The target is a toxin of the RelE/ParE family, from a type II toxin-antitoxin system of Caulobacteraceae. The site is largely helical and mixes hydrophobic side chains with charged and polar ones.

Target sequence: MAGEIRVRIVKWTTPAQQSAERFLDLLLGLNSLAAKRASEEIQAATRRLVYMPTPGRASQRWPGARELSLVRWKKLIVFKILPDRISVIAFLDARQDLDVIDLSEV

The binder is a nanobody of 118 residues, with this starting sequence: QVQLVETGGGLVQPGGSLKLSCAASGSISSRYFVGWYRQAPGKQRELVATMRSPRDTDSEDSVKGRFTISRDNAKNTVYLQMNSLKPEDTAVYYCNAFLVGVNVYEYWGQGTQVTVSS

Structure prediction before any mutation:
Amino acid sequence: MAGEIRVRIVKWTTPAQQSAERFLDLLLGLNSLAAKRASEEIQAATRRLVYMPTPGRASQRWPGARELSLVRWKKLIVFKILPDRISVIAFLDARQDLDVIDLSEV
Amino acid sequence: QVQLVETGGGLVQPGGSLKLSCAASGSISSRYFVGWYRQAPGKQRELVATMRSPRDTDSEDSVKGRFTISRDNAKNTVYLQMNSLKPEDTAVYYCNAFLVGVNVYEYWGQGTQVTVSS
Repeated sequence: MAGEIRVRIVKWTTPAQQSAERFLDLLLGLNSLAAKRASEEIQAATRRLVYMPTPGRASQRWPGARELSLVRWKKLIVFKILPDRISVIAFLDARQDLDVIDLSEV
Repeated sequence: QVQLVETGGGLVQPGGSLKLSCAASGSISSRYFVGWYRQAPGKQRELVATMRSPRDTDSEDSVKGRFTISRDNAKNTVYLQMNSLKPEDTAVYYCNAFLVGVNVYEYWGQGTQVTVSS
């Protein structure tokens, strides 16, 4: 390595970001203080992924991906660890039928 | 980008009142929570009050009933009415705007000093 410094940051794919924003927008209409709390928790959880050697758990359902549960919100963050970033590839309701969701091309 | 500028701080006697103002230079949509934090010397910065709308407010227990947060969307300005001030309210008060989302969009003012002293 010719002195290159790798900086790991969090990047959301467009579909993942849209899914999370739909959840937050719904919550804003119902309980906007809860929406603020949820937004803070999402940001904190993804920021912590940068610092952990093996963040989350390996996904059995989506090989090559990792998962982080937001238990309070019943949501699942699916992400990949790449050389230069943490790529959040999905934000899902943990109670839906996850078997029909295809993340192989993300 | 949003810039926030606080005014209205100063020296006041215990039991007195002050009204802080925070002018925003950029658009603050209804998705932003606006608010006030304070930091006394040697202490961590703490939330004083936050709001999105009059029904969506939260405040620290020690200021409930004494401090009222409000916003004037036409003037793009946030206020903190502080009544029944106590020496323990002495701090630098910071205006804050927080956009609900997955990415960090949070803005802070430079702060204004409030000193409550007999």

All structures and binding effects here are model predictions, so experiments might show something different. Residues are numbered sequentially along each chain, without an antibody numbering scheme.

At the start, the nanobody's CDR1 forms a salt bridge from Arg31 to target Asp25 and rests Phe33 against target Ser32, Leu33 and Lys36. In CDR2, Arg52, Asp56 and Asp58 meet target Leu28, Ser32 and Leu33, respectively. CDR3, from Phe98 to Val104, covers a patch running from target Trp12 and Leu24 to Gln43. Edits always refer to the nanobody, and each step builds on the best design so far.

The first step combines Phe33→Tyr, Asp58→Thr and Leu99→Tyr, one edit in each CDR. Predicted recognition of the target is poorer than in the starting design. Tyr33 gains hydrogen bonds to target Ser32, and the Tyr99 backbone gains one to target Gln43. However, positions 33 and 58 both lose target Leu33, and the binder's Val100 loses target Leu24. The new polar contacts may not repay the lost hydrophobic ones.

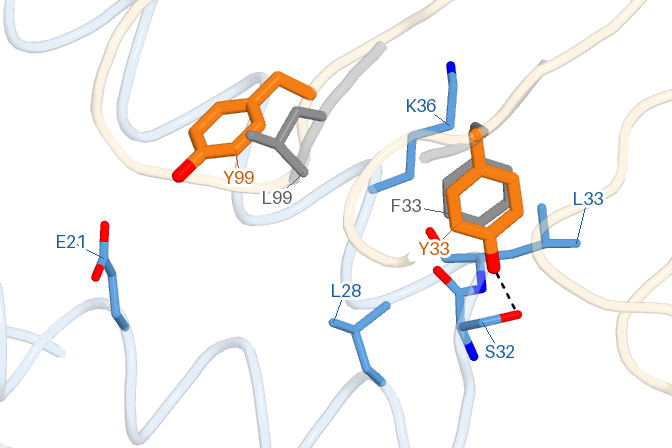
Phe33→Tyr and Leu99→Tyr near target Ser32, Leu33 and Lys36, with old side chains in gray, new ones in orange and target residues in blue. Only one of the repeated predictions is pictured each time, with dashes for its possible hydrogen bonds; the description keeps to bonds found in a majority of the models.

The predicted effect of Phe98→Leu, in CDR3, is that binding gets weaker. The phenyl ring lies across target Lys36, Ser39, Glu40 and Gln43, whereas leucine only grazes Lys36, and contacts with target Leu24 and Leu33 fade elsewhere. A flat ring can cover the carbon portions of long polar side chains, and leucine seems too small for that job.

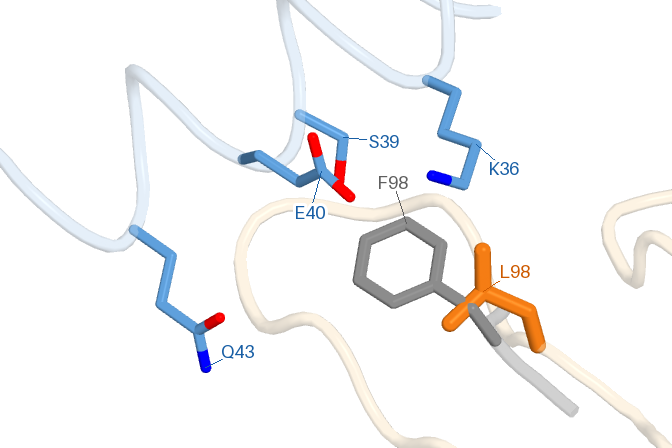
Phe98→Leu beside target Lys36, Ser39, Glu40 and Gln43.

With Val104→Ile, further along CDR3, predicted binding is about equivalent to that of the best design so far. Isoleucine keeps valine's contact with target Gln43 and also reaches Arg47. That extra touch on a flexible, charged side chain appears to add little, and valine stays.

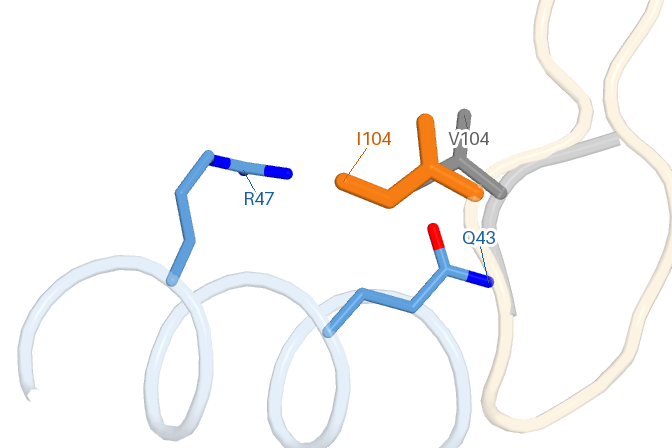
Val104→Ile beside target Gln43 and Arg47.

Once Val100→Ala, Asn103→Leu and Val104→Ser are made in CDR3, the nanobody is expected to bind far more loosely. The variant cannot be placed reliably on the target, so only the old contacts can guide us. Val100 sits among target Leu24, Leu28, Ala35 and Ser39, while the Asn103 backbone and Val104 engage target Gln43. Shrinking a valine in such hydrophobic surroundings is a plausible cost, though it is not tested alone.

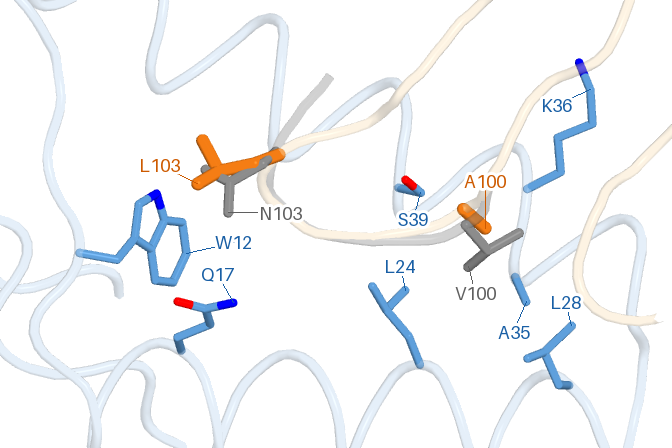
The site of Val100→Ala and Asn103→Leu, with target Trp12, Leu24, Leu28, Ala35 and Ser39.

After Val100→Ser and Asn103→Lys, computed binding deteriorates sharply. Again there is no dependable model of the complex. Serine would bring a small, polar side chain to the target's Leu24 and Leu28. This step and the last both remove Val100, which suggests that it matters, but both also alter position 103.

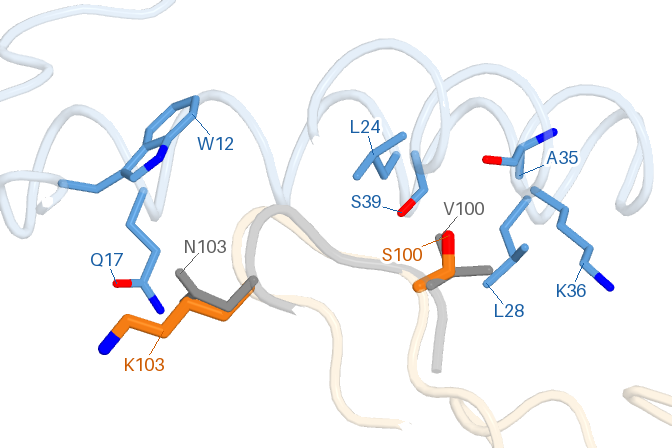
The site of Val100→Ser and Asn103→Lys, with target Trp12, Leu24, Leu28, Ala35 and Ser39.

In the variant with Phe33→Trp and Asn103→Gly, predicted recognition is poorer than in the best design so far. Tryptophan touches the same three target residues as phenylalanine, and glycine keeps the backbone hydrogen bond to target Gln43. The binder's Val104 loses Gln43, but its Leu99 gains a bond there. These contacts do not clearly explain the decline.

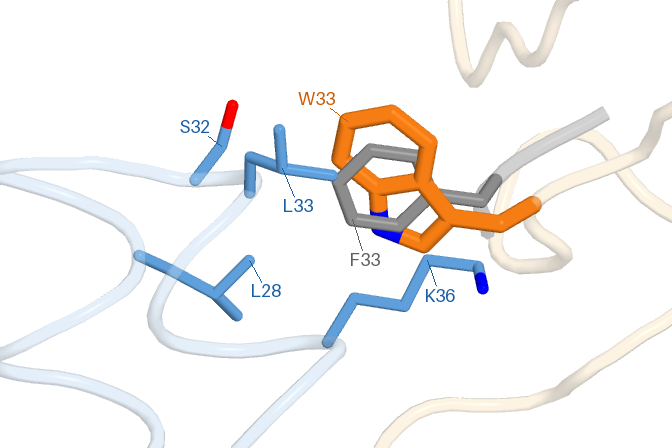
Phe33→Trp beside target Leu28, Ser32, Leu33 and Lys36.

The predicted effect of pairing Phe33→Tyr with Asn103→Lys is that binding gets weaker. Tyrosine again loses target Leu33, this time without gaining hydrogen bonds. In CDR3, the backbone bonds from positions 101 and 103 to target Gln43 disappear, and Val102 loses target Ile42. The loop seems less well seated, although either edit could be responsible.

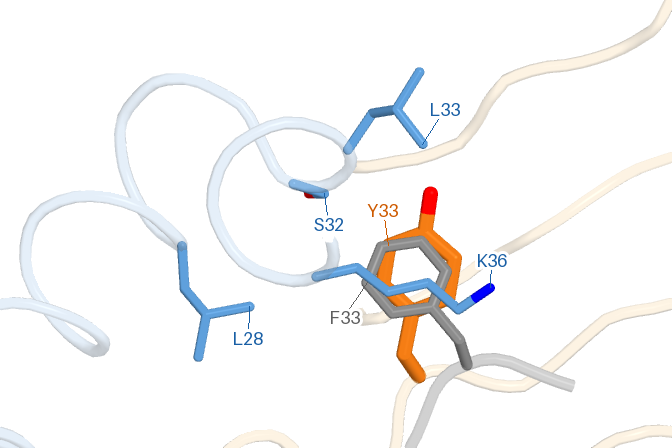
Phe33→Tyr beside target Leu28, Ser32, Leu33 and Lys36.

Next come Leu99→Arg, Gly101→Leu and Val104→Thr, and against the best design so far, predicted binding is far weaker. No trustworthy placement emerges. Leu99 has only marginal contact to lose, and Val104 touches target Gln43, but Gly101 lies close enough to bond through its backbone to target Ser39 and Gln43. A bulky leucine might obstruct that approach.

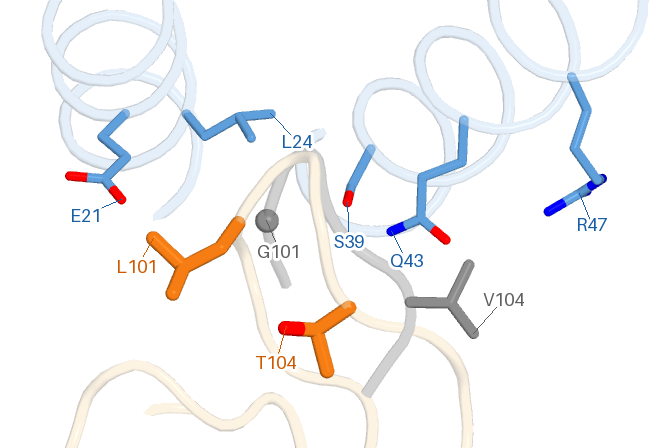
The site of Gly101→Leu and Val104→Thr, with target Glu21, Leu24, Ser39, Gln43 and Arg47.

With Arg52→Asp in CDR2 and Gly101→Ala in CDR3, the nanobody is expected to hold the target much more loosely. Its position is again too uncertain to read contacts from. Aspartate would put a short, charged group where arginine's long chain leans on target Leu28. Even alanine could disturb the backbone at 101, since glycine allows conformations that other residues disfavor.

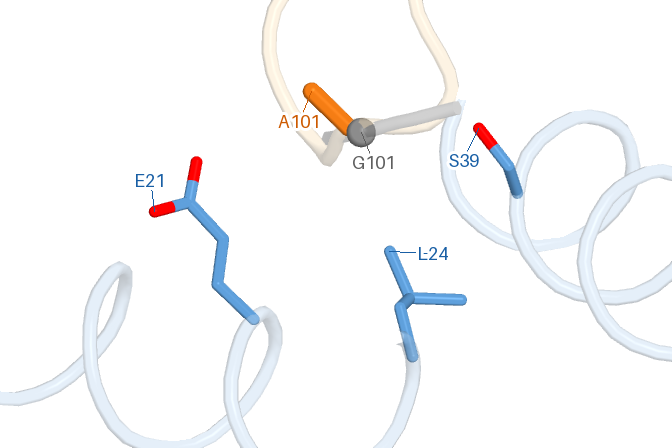
The site of Gly101→Ala, with target Glu21, Leu24 and Ser39.

After Gly101→Asp, Val102→Thr and Asn103→Asp, modelled binding deteriorates greatly. The variant has no reliable bound arrangement. Val102 normally nestles against target Trp12, Gln17 and Ile42, where threonine would introduce a hydroxyl. The loop also gains two negative charges in the neighborhood of target Glu21. Both changes plausibly suit this patch poorly.

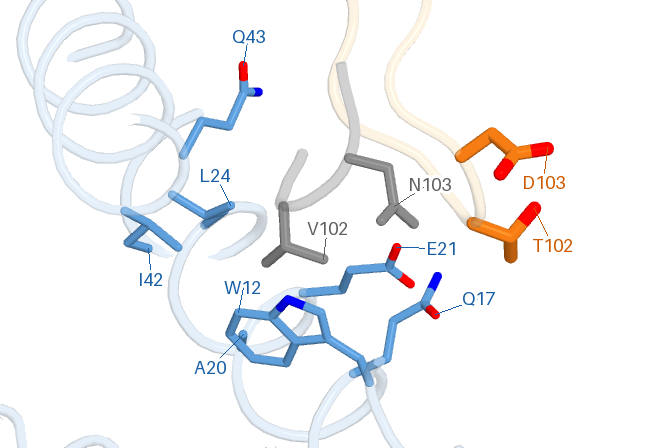
Val102→Thr and Asn103→Asp near target Trp12, Gln17, Glu21, Ile42 and Gln43, with the variant laid onto the earlier design's pose.

In the variant with Phe33→Val and Val102→Ile, predicted recognition is greatly improved over the best design so far. Val33 keeps only target Ser32 of the ring's three partners, while Ile102 retains target Trp12, Gln17 and Ile42. Several contacts elsewhere are lost, so the gain is not obvious from contacts alone. Isoleucine may fill its hydrophobic niche more fully, or the smaller residue at 33 may let the nanobody settle better. Both edits are carried forward.

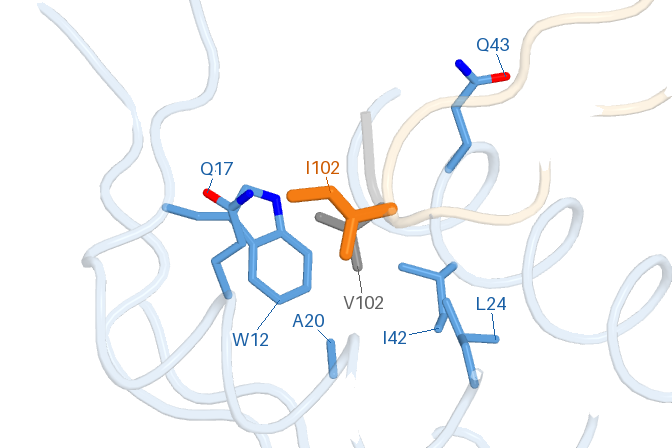
Val102→Ile among target Trp12, Gln17, Ala20, Leu24, Ile42 and Gln43.

The expected effect of Thr50→Tyr in CDR2 with Phe98→Trp is that binding gets weaker. Thr50 touches target Leu33 in the best design so far, whereas tyrosine merely brushes Ser32. Tryptophan keeps target Lys36 but trades Glu40 for Leu28 and Ser32, and the binder's Asp56 loses its hydrogen bond to Ser32. The two larger rings may crowd this part of the interface.

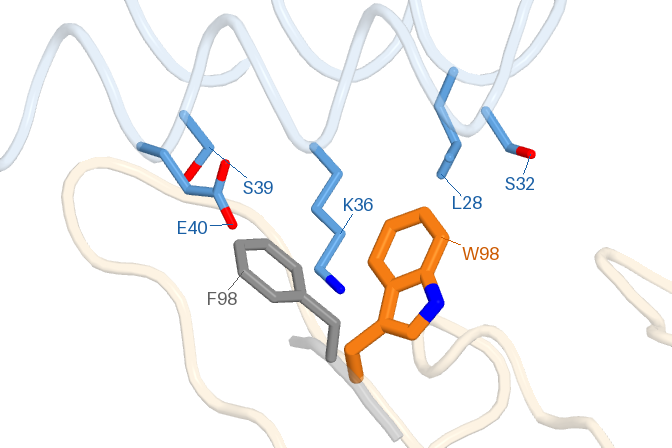
Phe98→Trp with target Leu28, Ser32, Lys36, Ser39 and Glu40.

For Asn103→Arg alone, predicted binding is stronger than in the best design so far. Asparagine by now has little contact with target Gln43, and the longer arginine lies against it. Other contacts rearrange, with the binder's Val33 gaining target Leu28 and its Arg31 losing it. Reach may be part of the benefit, though lysine, tried only alongside other edits, showed no such gain. Arg103 is kept.

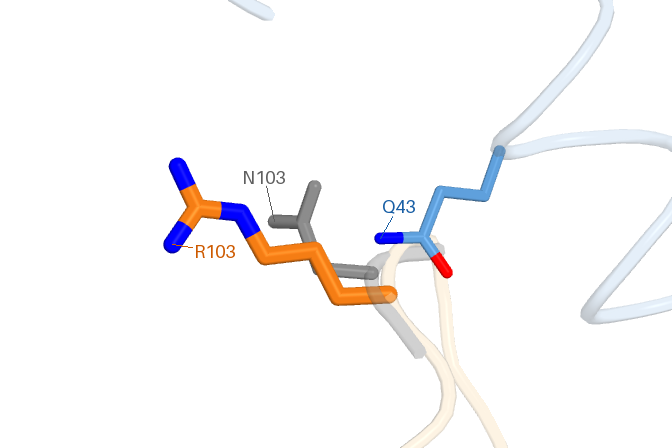
Asn103→Arg beside target Gln43.

Once Gly101→Ser and Val104→Pro are introduced, the nanobody is expected to bind more loosely. Its pose shifts. Serine keeps the backbone bond to target Ser39 and adds a hydrogen bond to Glu21. Val104 had come to touch target Glu40 and bond through its backbone to Gln43, while proline, which has no amide hydrogen, simply rests against Gln43. With gains and losses on both sides, the contacts do not identify the costly edit.

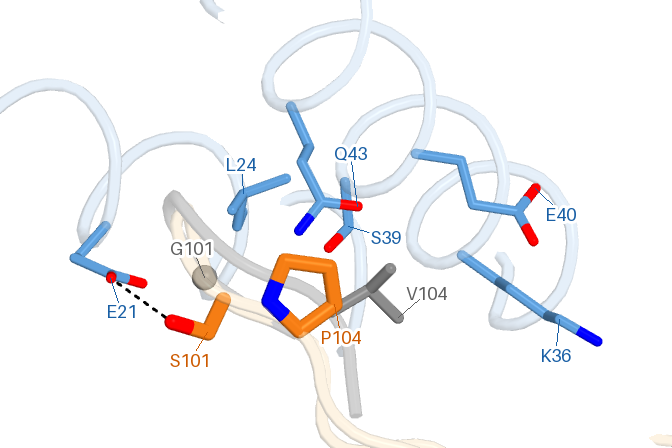
Val104→Pro and Gly101→Ser with target Glu21, Leu24, Ser39, Glu40 and Gln43.

After Arg52→Leu, Asp58→Asn and Val104→Pro, computed binding improves. The pose shifts here too. Leu52 meets target Leu28 and Ser32, a natural hydrophobic match for the former, and neutral Asn58 touches target Leu33 where aspartate had no lasting contact. The framework joins in, with Tyr37 hydrogen-bonding to target Lys36 and Leu47 touching Leu33, although Arg103 leaves target Gln43. All three edits are carried forward and share the credit. Since Pro104 is tolerated here, Ser101 becomes the likelier cause of the previous decline.

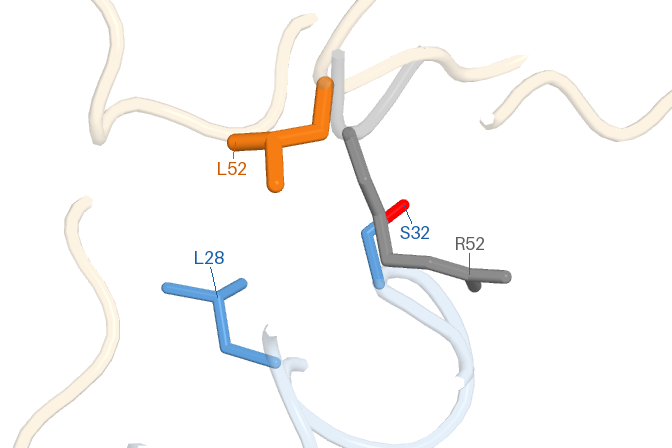
Arg52→Leu beside target Leu28 and Ser32, with the old binder laid onto the new pose.

In the variant with Asp56→Glu, Asn58→Val and Phe98→Trp, predicted recognition is far poorer than in the best design so far. Asp56 hydrogen-bonds to both the side chain and backbone of target Ser32, and the longer glutamate loses both bonds. Val58 lets go of target Leu33, Trp98 keeps only Lys36, and both framework contacts vanish. The fit around Ser32 probably depends on side-chain length as well as charge.

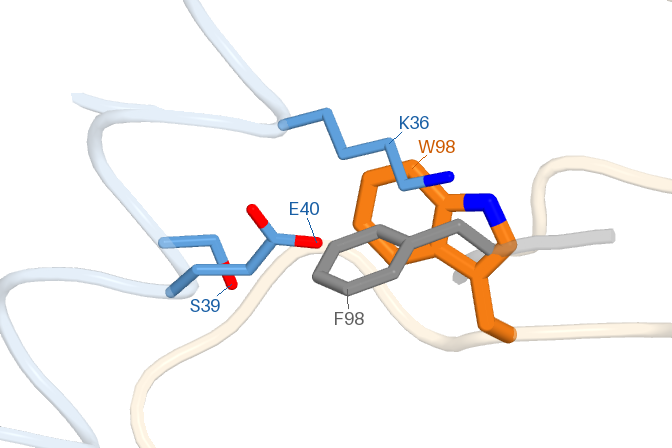
Phe98→Trp beside target Lys36, Ser39 and Glu40.

The predicted effect of Val33→Gln with Pro104→Tyr is that binding gets much weaker. Val33 now makes only light contact, and glutamine adds a hydrogen bond to the backbone of target Ser32 and a contact with Lys36. Yet tyrosine hardly reaches proline's partner, target Gln43, the framework contacts go, and Leu52 loses target Leu28. The larger side chains may displace the binder at a cost that new hydrogen bonds cannot cover.

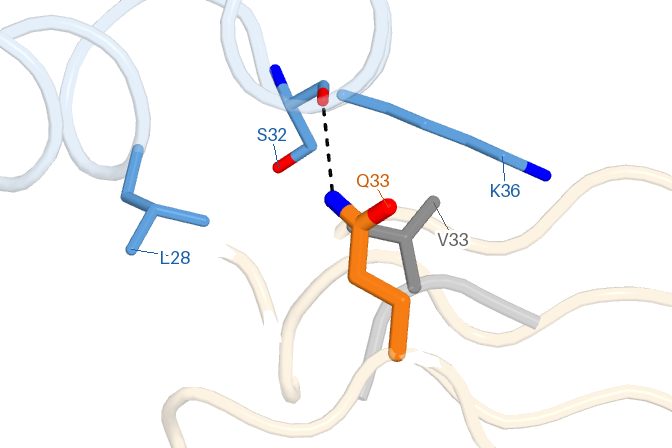
Val33→Gln beside target Leu28, Ser32 and Lys36.

With Phe98→Lys, Gly101→Phe and Ile102→Gly, predicted binding is far weaker than in the best design so far. The complex cannot be modelled with any certainty. The edits replace the ring beside target Lys36 with a like charge, add bulk near target Ser39, and remove the side chain that meets target Trp12, Gln17, Glu21 and Ile42. Any of these could contribute.

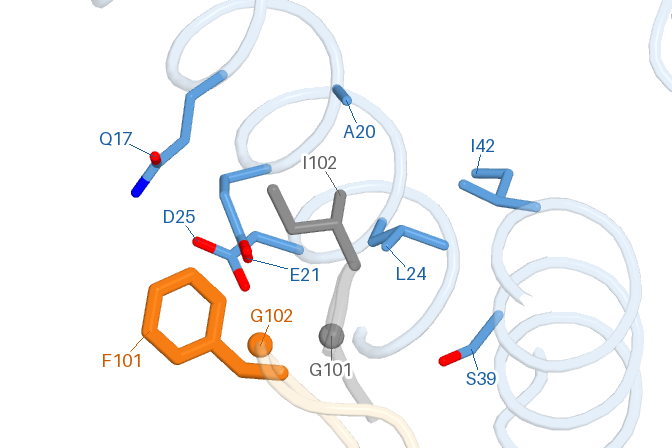
Gly101→Phe and Ile102→Gly near target Gln17, Glu21, Leu24, Ser39 and Ile42, with the variant laid onto the earlier design's pose.

Once Gly101→Asp is made on its own, the nanobody is expected to bind more loosely. The backbone bond to target Ser39 survives, but the carboxylate sits close to target Glu21. Repulsion may add to the cost here. Because neutral replacements also appear only in poorer variants, a more general inference is that this position prefers no side chain at all.

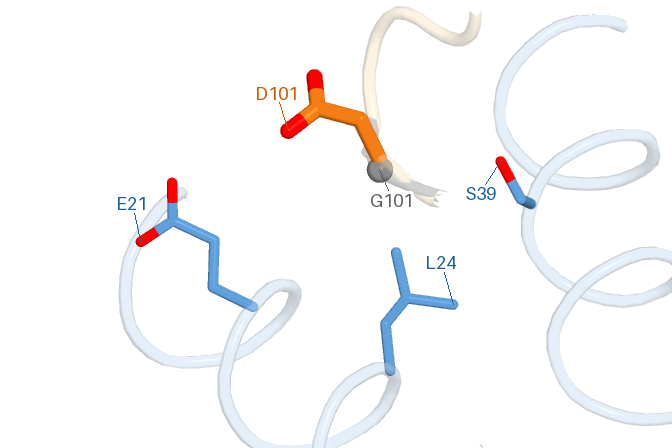
Gly101→Asp beside target Glu21, Leu24 and Ser39.

The best design overall carries Phe33→Val, Arg52→Leu, Asp58→Asn, Val102→Ile, Asn103→Arg and Val104→Pro. It is predicted to bind far better than the starting nanobody, and its interface is modelled with confidence.

Final sequence: QVQLVETGGGLVQPGGSLKLSCAASGSISSRYVVGWYRQAPGKQRELVATMLSPRDTNSEDSVKGRFTISRDNAKNTVYLQMNSLKPEDTAVYYCNAFLVGIRPYEYWGQGTQVTVSS

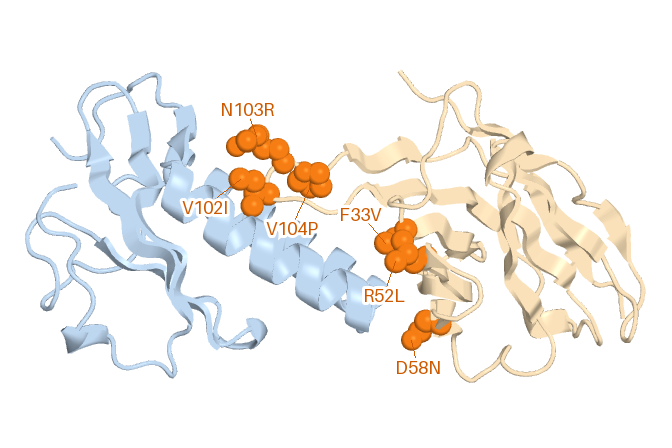
The whole final complex, with the target in pale blue, the binder in pale orange and side chains that differ from the start as orange spheres.

Against this target, the predictions favor a CDR3 with a closely fitted hydrophobic center. The binder's Phe98 spans target Lys36, Ser39 and Glu40, its Val100 meets Leu24, Ala35 and Ser39, and its Ile102 sits against Trp12 and Ile42. Between them, Gly101 brings its backbone up to target Ser39. Position 103 favors arginine, which ends up hydrogen-bonded to target Gln17, while 104 accepts a compact nonpolar residue against target Gln43.

Outside CDR3, the favored design has a small residue at 33, leucine at 52 against target Leu28, and neutral Asn58 with framework Leu47 against target Leu33. Its polar anchors run from Arg31 to target Asp25, Asp56 to target Ser32, and Tyr37 to target Lys36. The predictions discourage replacing Phe98 or Gly101, and placing negative charge near target Glu21. On the less direct evidence of combined edits, they also discourage small or polar residues at 100 and 102, added bulk at 33 or 50, and a longer side chain at 56.